The surface this binder covers on thioredoxin from Eubacteriales combines one side of a helix with nearby loops, which offer a phenylalanine and a tryptophan. The binder is an 84-residue minibinder that meets it with two helices. Every structure and every effect on binding described here is computed by a predictive model, not measured.

Target sequence: MISVITGETFENEVIKSKEPVLVDFFATWCGPCKMVGPVLEKLSDDYSGKVKFTKLDIDKAEQLAIKHNVFSVPSMLIFKNGEEVGRIVGALPPTEISKKIDELI

Starting binder: SNNGYNDPALGESPAVQRVFERLVALVDDEDIEKIARVFRLYRELDAETRRRLREEIRRVAEENDDPREAIDEMIRILEEAVAQ

Structure prediction before any mutation:
């Protein structure tokens, strides 16, 4: 299950999280984002208790996205202890996404 | 492949990504809002115009020694294009 976060909840849900967090920066106009969403929903079940999966609409948090150097969508940023430890830019197959997650956590 | 996300963002190119990362590192919160406006204006353009202007915007970002002036120039270019 993927939690929807906002610019207002980002600090508490991502930065202050005790678990690693994947943040899917998406936009409603983004076709590839629509393809990635279901993939991440399924992967979130595989990582239950290991990685918290979240998503953030960049049009509702423009300055936050820019501050984190998100200049295209989808971008999946992975945070650990409040710091970005890696990212995936663009749509990738599920196995490539999980491989990247495993390398970073 | 060439649906509504065709060429949707300036930052898809690694070269463009790097120049905007540099700009973000050099500016304050007021300028971050202007950078967000650059991306919003760019997205309002049709795909042909976005392709035409992407190189010019990358060049403005790379070649201007003053990041605030570069951002202001990008906004001028994009506002003019949107007004067409």
């Amino acid at each position: 299950m993927i939690s929807v976060i906002t610019g207002e909840t980002f600090e508490n849900e991502v930065i202050k999280s005790k678990e690693p967090v994947l943040v899917d920066f998406f936009a409603t106009w983004c076709g590839p984002c629509k393809m990635v969403g279901p993939v991440l929903e399924k992967l979130s079940d595989d990582y239950s208790g290991k990685v918290k999966f979240t998503k953030l609409d960049i049009d509702k948090a423009e300055q936050l996205a820019i501050k984190h150097n998100v200049f295209s969508v989808p971008s999946m940023l992975i945070f650990k202890n409040g710091e970005e430890v890696g990212r995936i830019v663009g749509a990738l197959p599920p196995t490539e996404i999980s491989k990247k997650i495993d390398e970073l956590i | 492949s060439n649906n509504g996300y065709n060429d949707p963002a300036l930052g898809e190119s690694p070269a463009v990504q790097r120049v905007f990362e540099r700009l973000v590192a050099l500016v304050d919160d007021e300028d971050i809002e202007k950078i967000a406006r650059v991306f919003r204006l760019y997205r309002e353009l049709d795909a042909e115009t976005r392709r035409r202007l992407r190189e010019e915007i990358r060049r403005v970002a790379e070649e201007n020694d003053d990041p605030r002036e570069a951002i202001d120039e990008m906004i001028r270019i994009l506002e003019e294009a949107v007004a067409q």

At the start, Phe20, Glu21 and Val24 of the binder's first helix and Phe39 of its second gather around target Phe71. Binder Val24, Ile32 and Ile35 cover target Ile66. Binder Asp29 and Arg40 form salt bridges with target Lys67 and Glu62, respectively, and binder Arg43 lies against target Trp29.

Gly11Ile, the first candidate, is predicted to improve binding. Glycine in this binder loop only grazes target Phe71 and Ser72, whereas isoleucine rests against both, plausibly burying more of the aromatic ring. This becomes the running best.

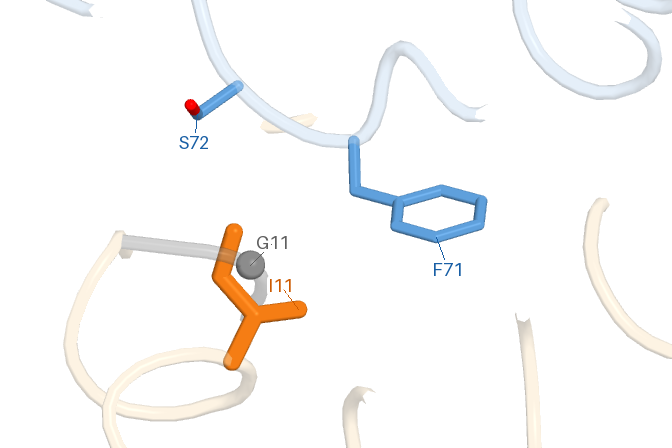
Gly11Ile beside target Phe71 and Ser72, with the old side chain in gray, the new one in orange and target residues in blue. Each close-up shows one of several predicted models, with close polar atoms joined by dashes; some don't hold up in repeat predictions, and the text doesn't count them.

In this model, Glu21Ala appears to leave the binder worse at binding the target. The first-helix glutamate lies against target Phe71, while alanine just brushes Phe71 and Asn69. Even a charged side chain has methylene groups to pack with, and their loss may be the cost. Glu21 stays.

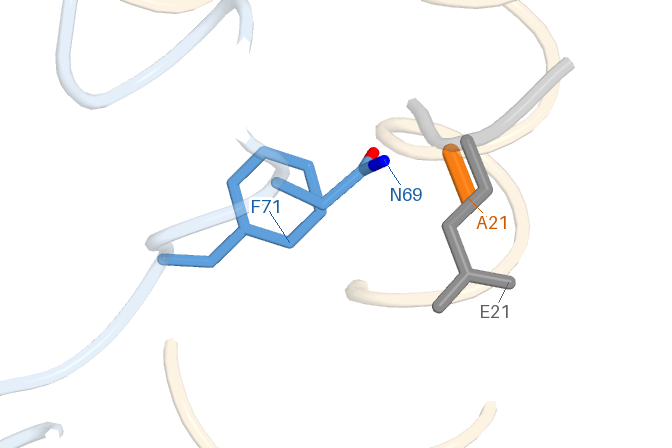
Glu21Ala with target Asn69 and Phe71.

Introduced into the running best, Tyr5Ile + Asn6Met + Ile11Gln produces a large predicted loss in binding. All three are loop positions. Binder Tyr5 sits against target Ile58, Phe71 and Ser72, but isoleucine meets target Pro32 instead. Methionine only skims target Trp29 and Phe71, where asparagine leaned on Trp29, and glutamine keeps target Ser72 but gives up Phe71. Thinner cover of the aromatic rings may be responsible, though no single change can be blamed.

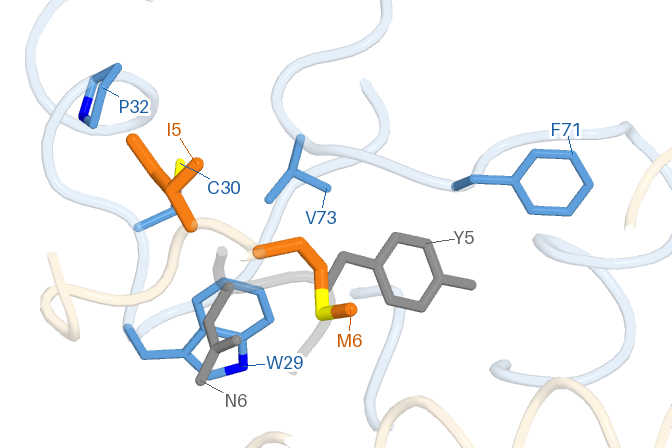
Tyr5Ile and Asn6Met near target Trp29, Pro32 and Phe71, with the old binder laid onto the new pose.

With Ser1Asn + Asn3Tyr + Arg40Gln, the binder is predicted to hold the target more loosely. Binder position 1 has no lasting contact either way, and position 3 trades a glancing touch on target Trp29 for packing against Pro32. On the second helix, neutral glutamine loses the salt bridge to target Glu62, a likely cost that this candidate does not isolate.

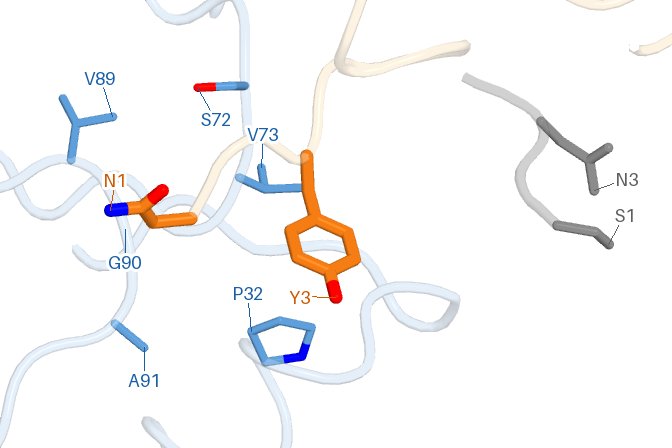
Asn3Tyr and Ser1Asn with target Pro32, Ser72 and Val89, the old binder laid onto the new pose.

If Gln17Tyr + Ile32Leu + Phe39Tyr is applied, binding is expected to fall sharply. In the running best, Gln17 contacts target Phe71, Ile32 contacts target Gln63, Ile66 and Lys67, and Phe39 spans target Ile66 and Phe71. The model cannot place the variant reliably, so there are no new contacts to read. Reshaping three packed helical positions at once may spoil the fit.

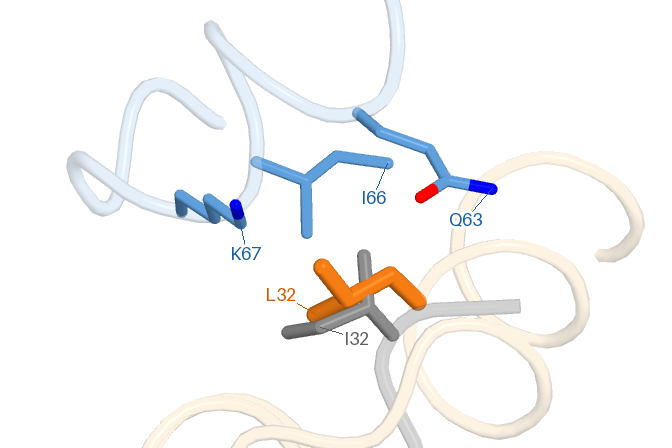
Ile32Leu with target Gln63, Ile66 and Lys67.

Here Gly4Tyr + Tyr5Val + Val24Tyr greatly lowers predicted binding. Binder Gly4 has no stable contact, but the set also removes the Tyr5 ring and puts a bulky one where Val24 fits against target Ile66 and Lys67. Lost packing and crowding are both plausible, but the binder's placement is too uncertain to tell.

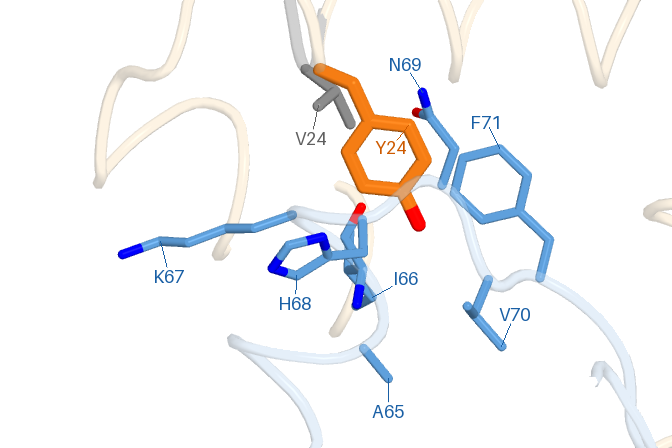
Val24Tyr near target Ile66, Lys67 and Phe71, with the variant laid onto the earlier design's pose.

Ile32Ser is expected to impair binding severely. The isoleucine on the second helix nestles among target Gln63, Ile66 and Lys67; serine hardly reaches them, and the binder shifts. As a lone change, this is good evidence that the target helix favors a substantial nonpolar partner here.

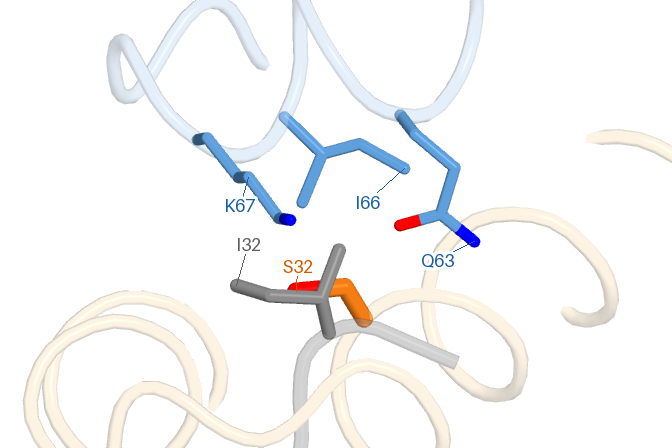
Ile32Ser with target Gln63, Ile66 and Lys67.

In this model, Ala36Glu appears to leave the binder far worse at binding. The alanine, also on the second helix, sits directly against target Glu62. Glutamate would add both bulk and a like charge there, although with no dependable arrangement of the complex that remains an inference.

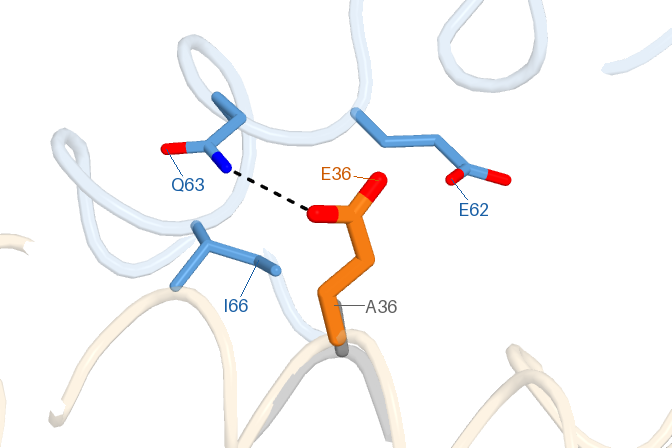
Ala36Glu with target Glu62, Gln63 and Ile66.

Introduced into the running best, Glu21Ala + Val24Glu + Asp29Glu produces a large computed loss in binding. It repeats the unfavorable trimming beside target Phe71, puts a charge where valine meets target Ile66 and Lys67, and lengthens the acid paired with Lys67. No trustworthy placement emerges, but a carboxylate against nonpolar surface is a reasonable suspect. The running best still carries only Gly11Ile.

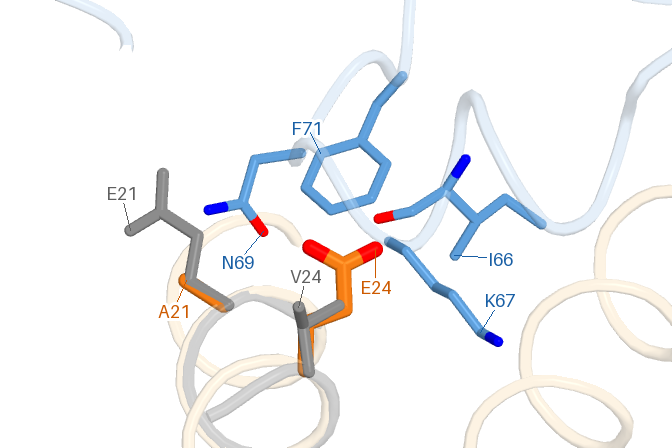
Val24Glu and Glu21Ala with target Ile66, Lys67, Asn69 and Phe71, the variant laid onto the earlier design's pose.

With Ile11Gly + Ser13Asn + Gln17Arg + Phe39Leu, the binder is predicted to hold the target more tightly. Binder Arg17 keeps glutamine's contact with target Phe71 and adds a hydrogen bond to the backbone of target Asn69, despite approaching the like charge of target Arg87. Binder Leu39 still spans target Ile66 and Phe71, and binder Ile35 now reaches Phe71 too. Position 13 makes no steady contact, and the restored glycine gives up most of the loop packing gained earlier. The helical changes may outweigh that sacrifice, but none is tested alone. All four are carried forward.

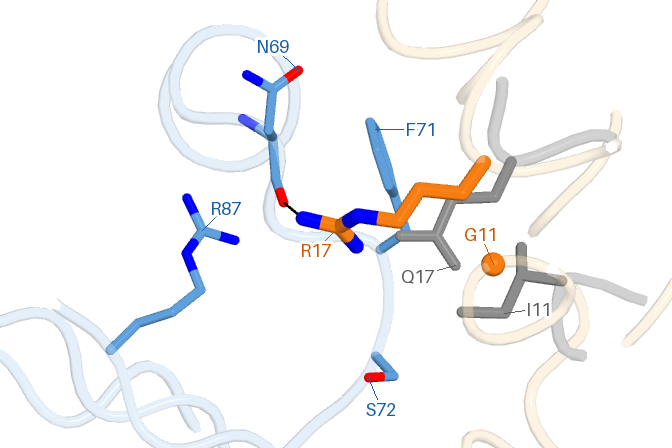
Gln17Arg and Ile11Gly with target Asn69, Phe71, Ser72 and Arg87.

If Glu12Asn + Leu39Asn + Arg40Glu + Arg43Lys is applied, binding is expected to drop steeply. Binder Glu40 faces target Glu62 with a like charge instead of a salt bridge, and polar Asn39 lets go of target Phe71, only brushing Glu62 and Ile66. Binder Ile35 also loses Phe71, and binder Glu33 its hydrogen bond to target Gln63. These seem likelier causes than binder Lys43, which preserves arginine's packing on target Trp29 and salt bridge to Asp59, or position 12, whose contacts are marginal either way.

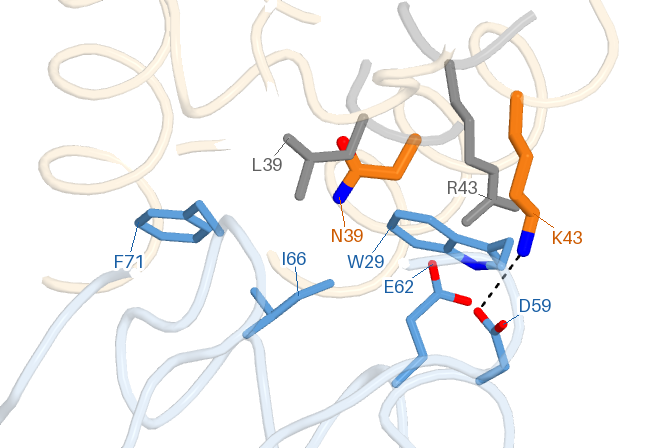
Arg43Lys and Leu39Asn with target Trp29, Asp59, Glu62, Ile66 and Phe71.

Here Tyr5Phe + Glu21Asp + Glu33Gln lowers modelled binding a great deal, conservative as each change looks. Binder Tyr5 has no stable contact in this running best, while Glu21 rests on target Phe71 and Glu33 hydrogen-bonds to target Gln63. A shorter side chain at 21 would echo the alanine result, but the variant cannot be positioned well enough to check.

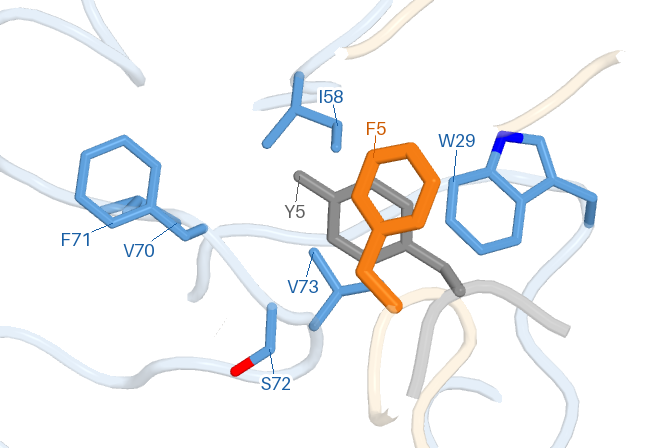
Tyr5Phe with target Trp29, Ile58, Phe71 and Ser72.

Asp28Glu is predicted to impair binding badly. Neither acid in this binder loop holds on to the target. Elsewhere, binder Val24 loses target Ile66 and Lys67 and binder Ile35 loses target Phe71, while binder Ala9 and Glu21 pick up target Ser72 and Asn69. The effect looks indirect, and the contacts do not explain how one extra methylene causes it.

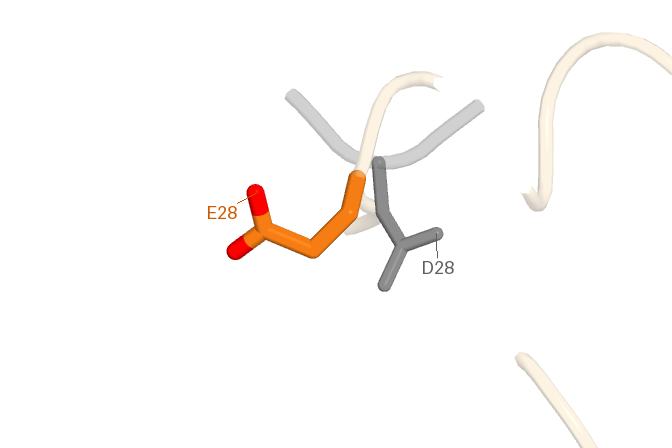
Asp28Glu, with no target residue close enough to draw.

In this model, Asp7Glu + Asn13Asp + Asp28Glu appears to leave the binder worse at binding. None of these loop positions engages the target before or after. The binder shifts, and its Arg17 is no longer near target Arg87, which ought to relieve repulsion, so the contacts leave this loss unexplained.

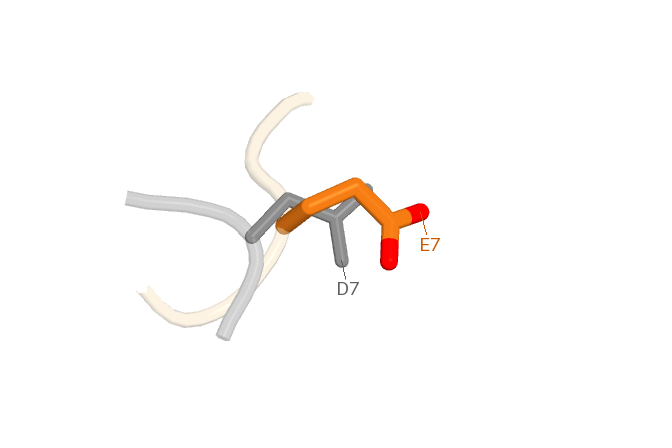
Asp7Glu, with no target residue near enough to show.

Introduced into the running best, Ala36Arg produces a large predicted loss in binding. Arginine might seem a natural partner for target Glu62, which the alanine touches, yet the model finds no convincing way to dock the variant. Since both charges fare badly here, lack of room is the simpler inference.

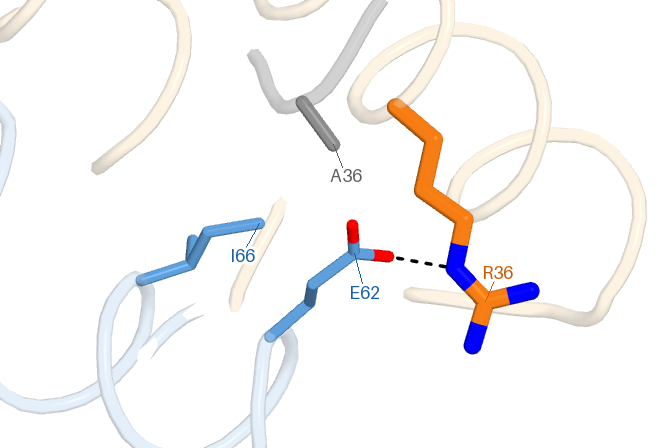
Ala36Arg with target Glu62 and Ile66.

With Val27Gly + Asp28Glu + Glu44Lys, the binder is predicted to grip the target more tightly. Neither the two loop positions nor position 44 on the second helix makes lasting contact, before or after. Binder Glu12, however, now hydrogen-bonds to target Ser72 and packs against Ser72 and Val89, while binder Asp29 loses its salt bridge to target Lys67 and binder Leu39 loses target Ile66. Asp28Glu is predicted to be harmful alone, so its effect seems to depend on context; perhaps a flexible glycine next door accommodates it. All three changes are kept.

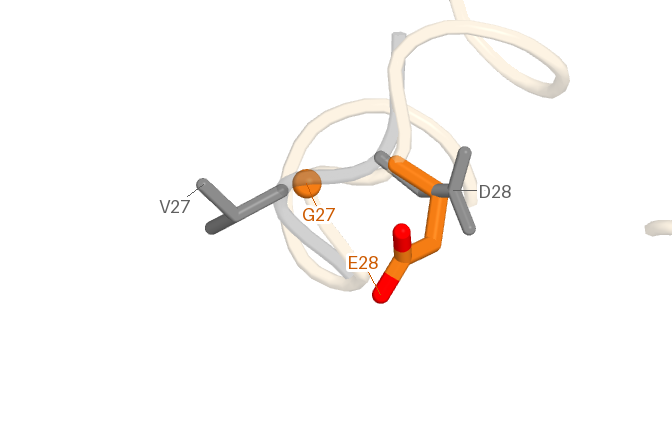
Val27Gly and Asp28Glu, with no target residue within drawing range.

That candidate is the overall best, predicted to bind far better than the start, from which it differs by Ser13Asn + Gln17Arg + Val27Gly + Asp28Glu + Phe39Leu + Glu44Lys.

Final binder: SNNGYNDPALGENPAVRRVFERLVALGEDEDIEKIARVLRLYRKLDAETRRRLREEIRRVAEENDDPREAIDEMIRILEEAVAQ

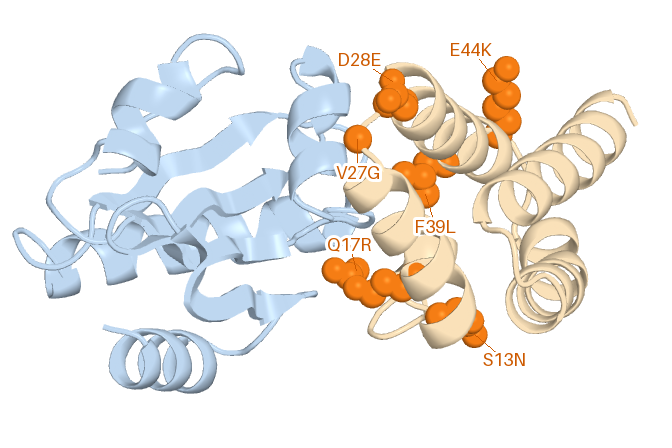
The final complex, with the target pale blue, the binder pale orange and side chains that differ from the start as orange spheres.

The predictions favor a binder that surrounds target Phe71 and covers target Ile66. On the binder, that means nonpolar side chains at 20, 24, 32, 35 and 39, with the clearest evidence for Ile32, and glutamate's reach at 21. They favor a small residue at 36 and a positive one at 40, both facing target Glu62. Around this core, the best design has Arg17 bonding to the backbone of target Asn69, Glu12 bonding to target Ser72, and Arg43 meeting target Trp29 and Asp59. The predictions argue against shortening 21, making 32 small and polar, or placing a long charged residue at 36. Less directly, since these came in combinations, they discourage bulk or charge at 24, polarity at 39 and losing the positive charge at 40. Loop positions with no lasting hold on the target can still move predicted binding, and are best judged together with their neighbors.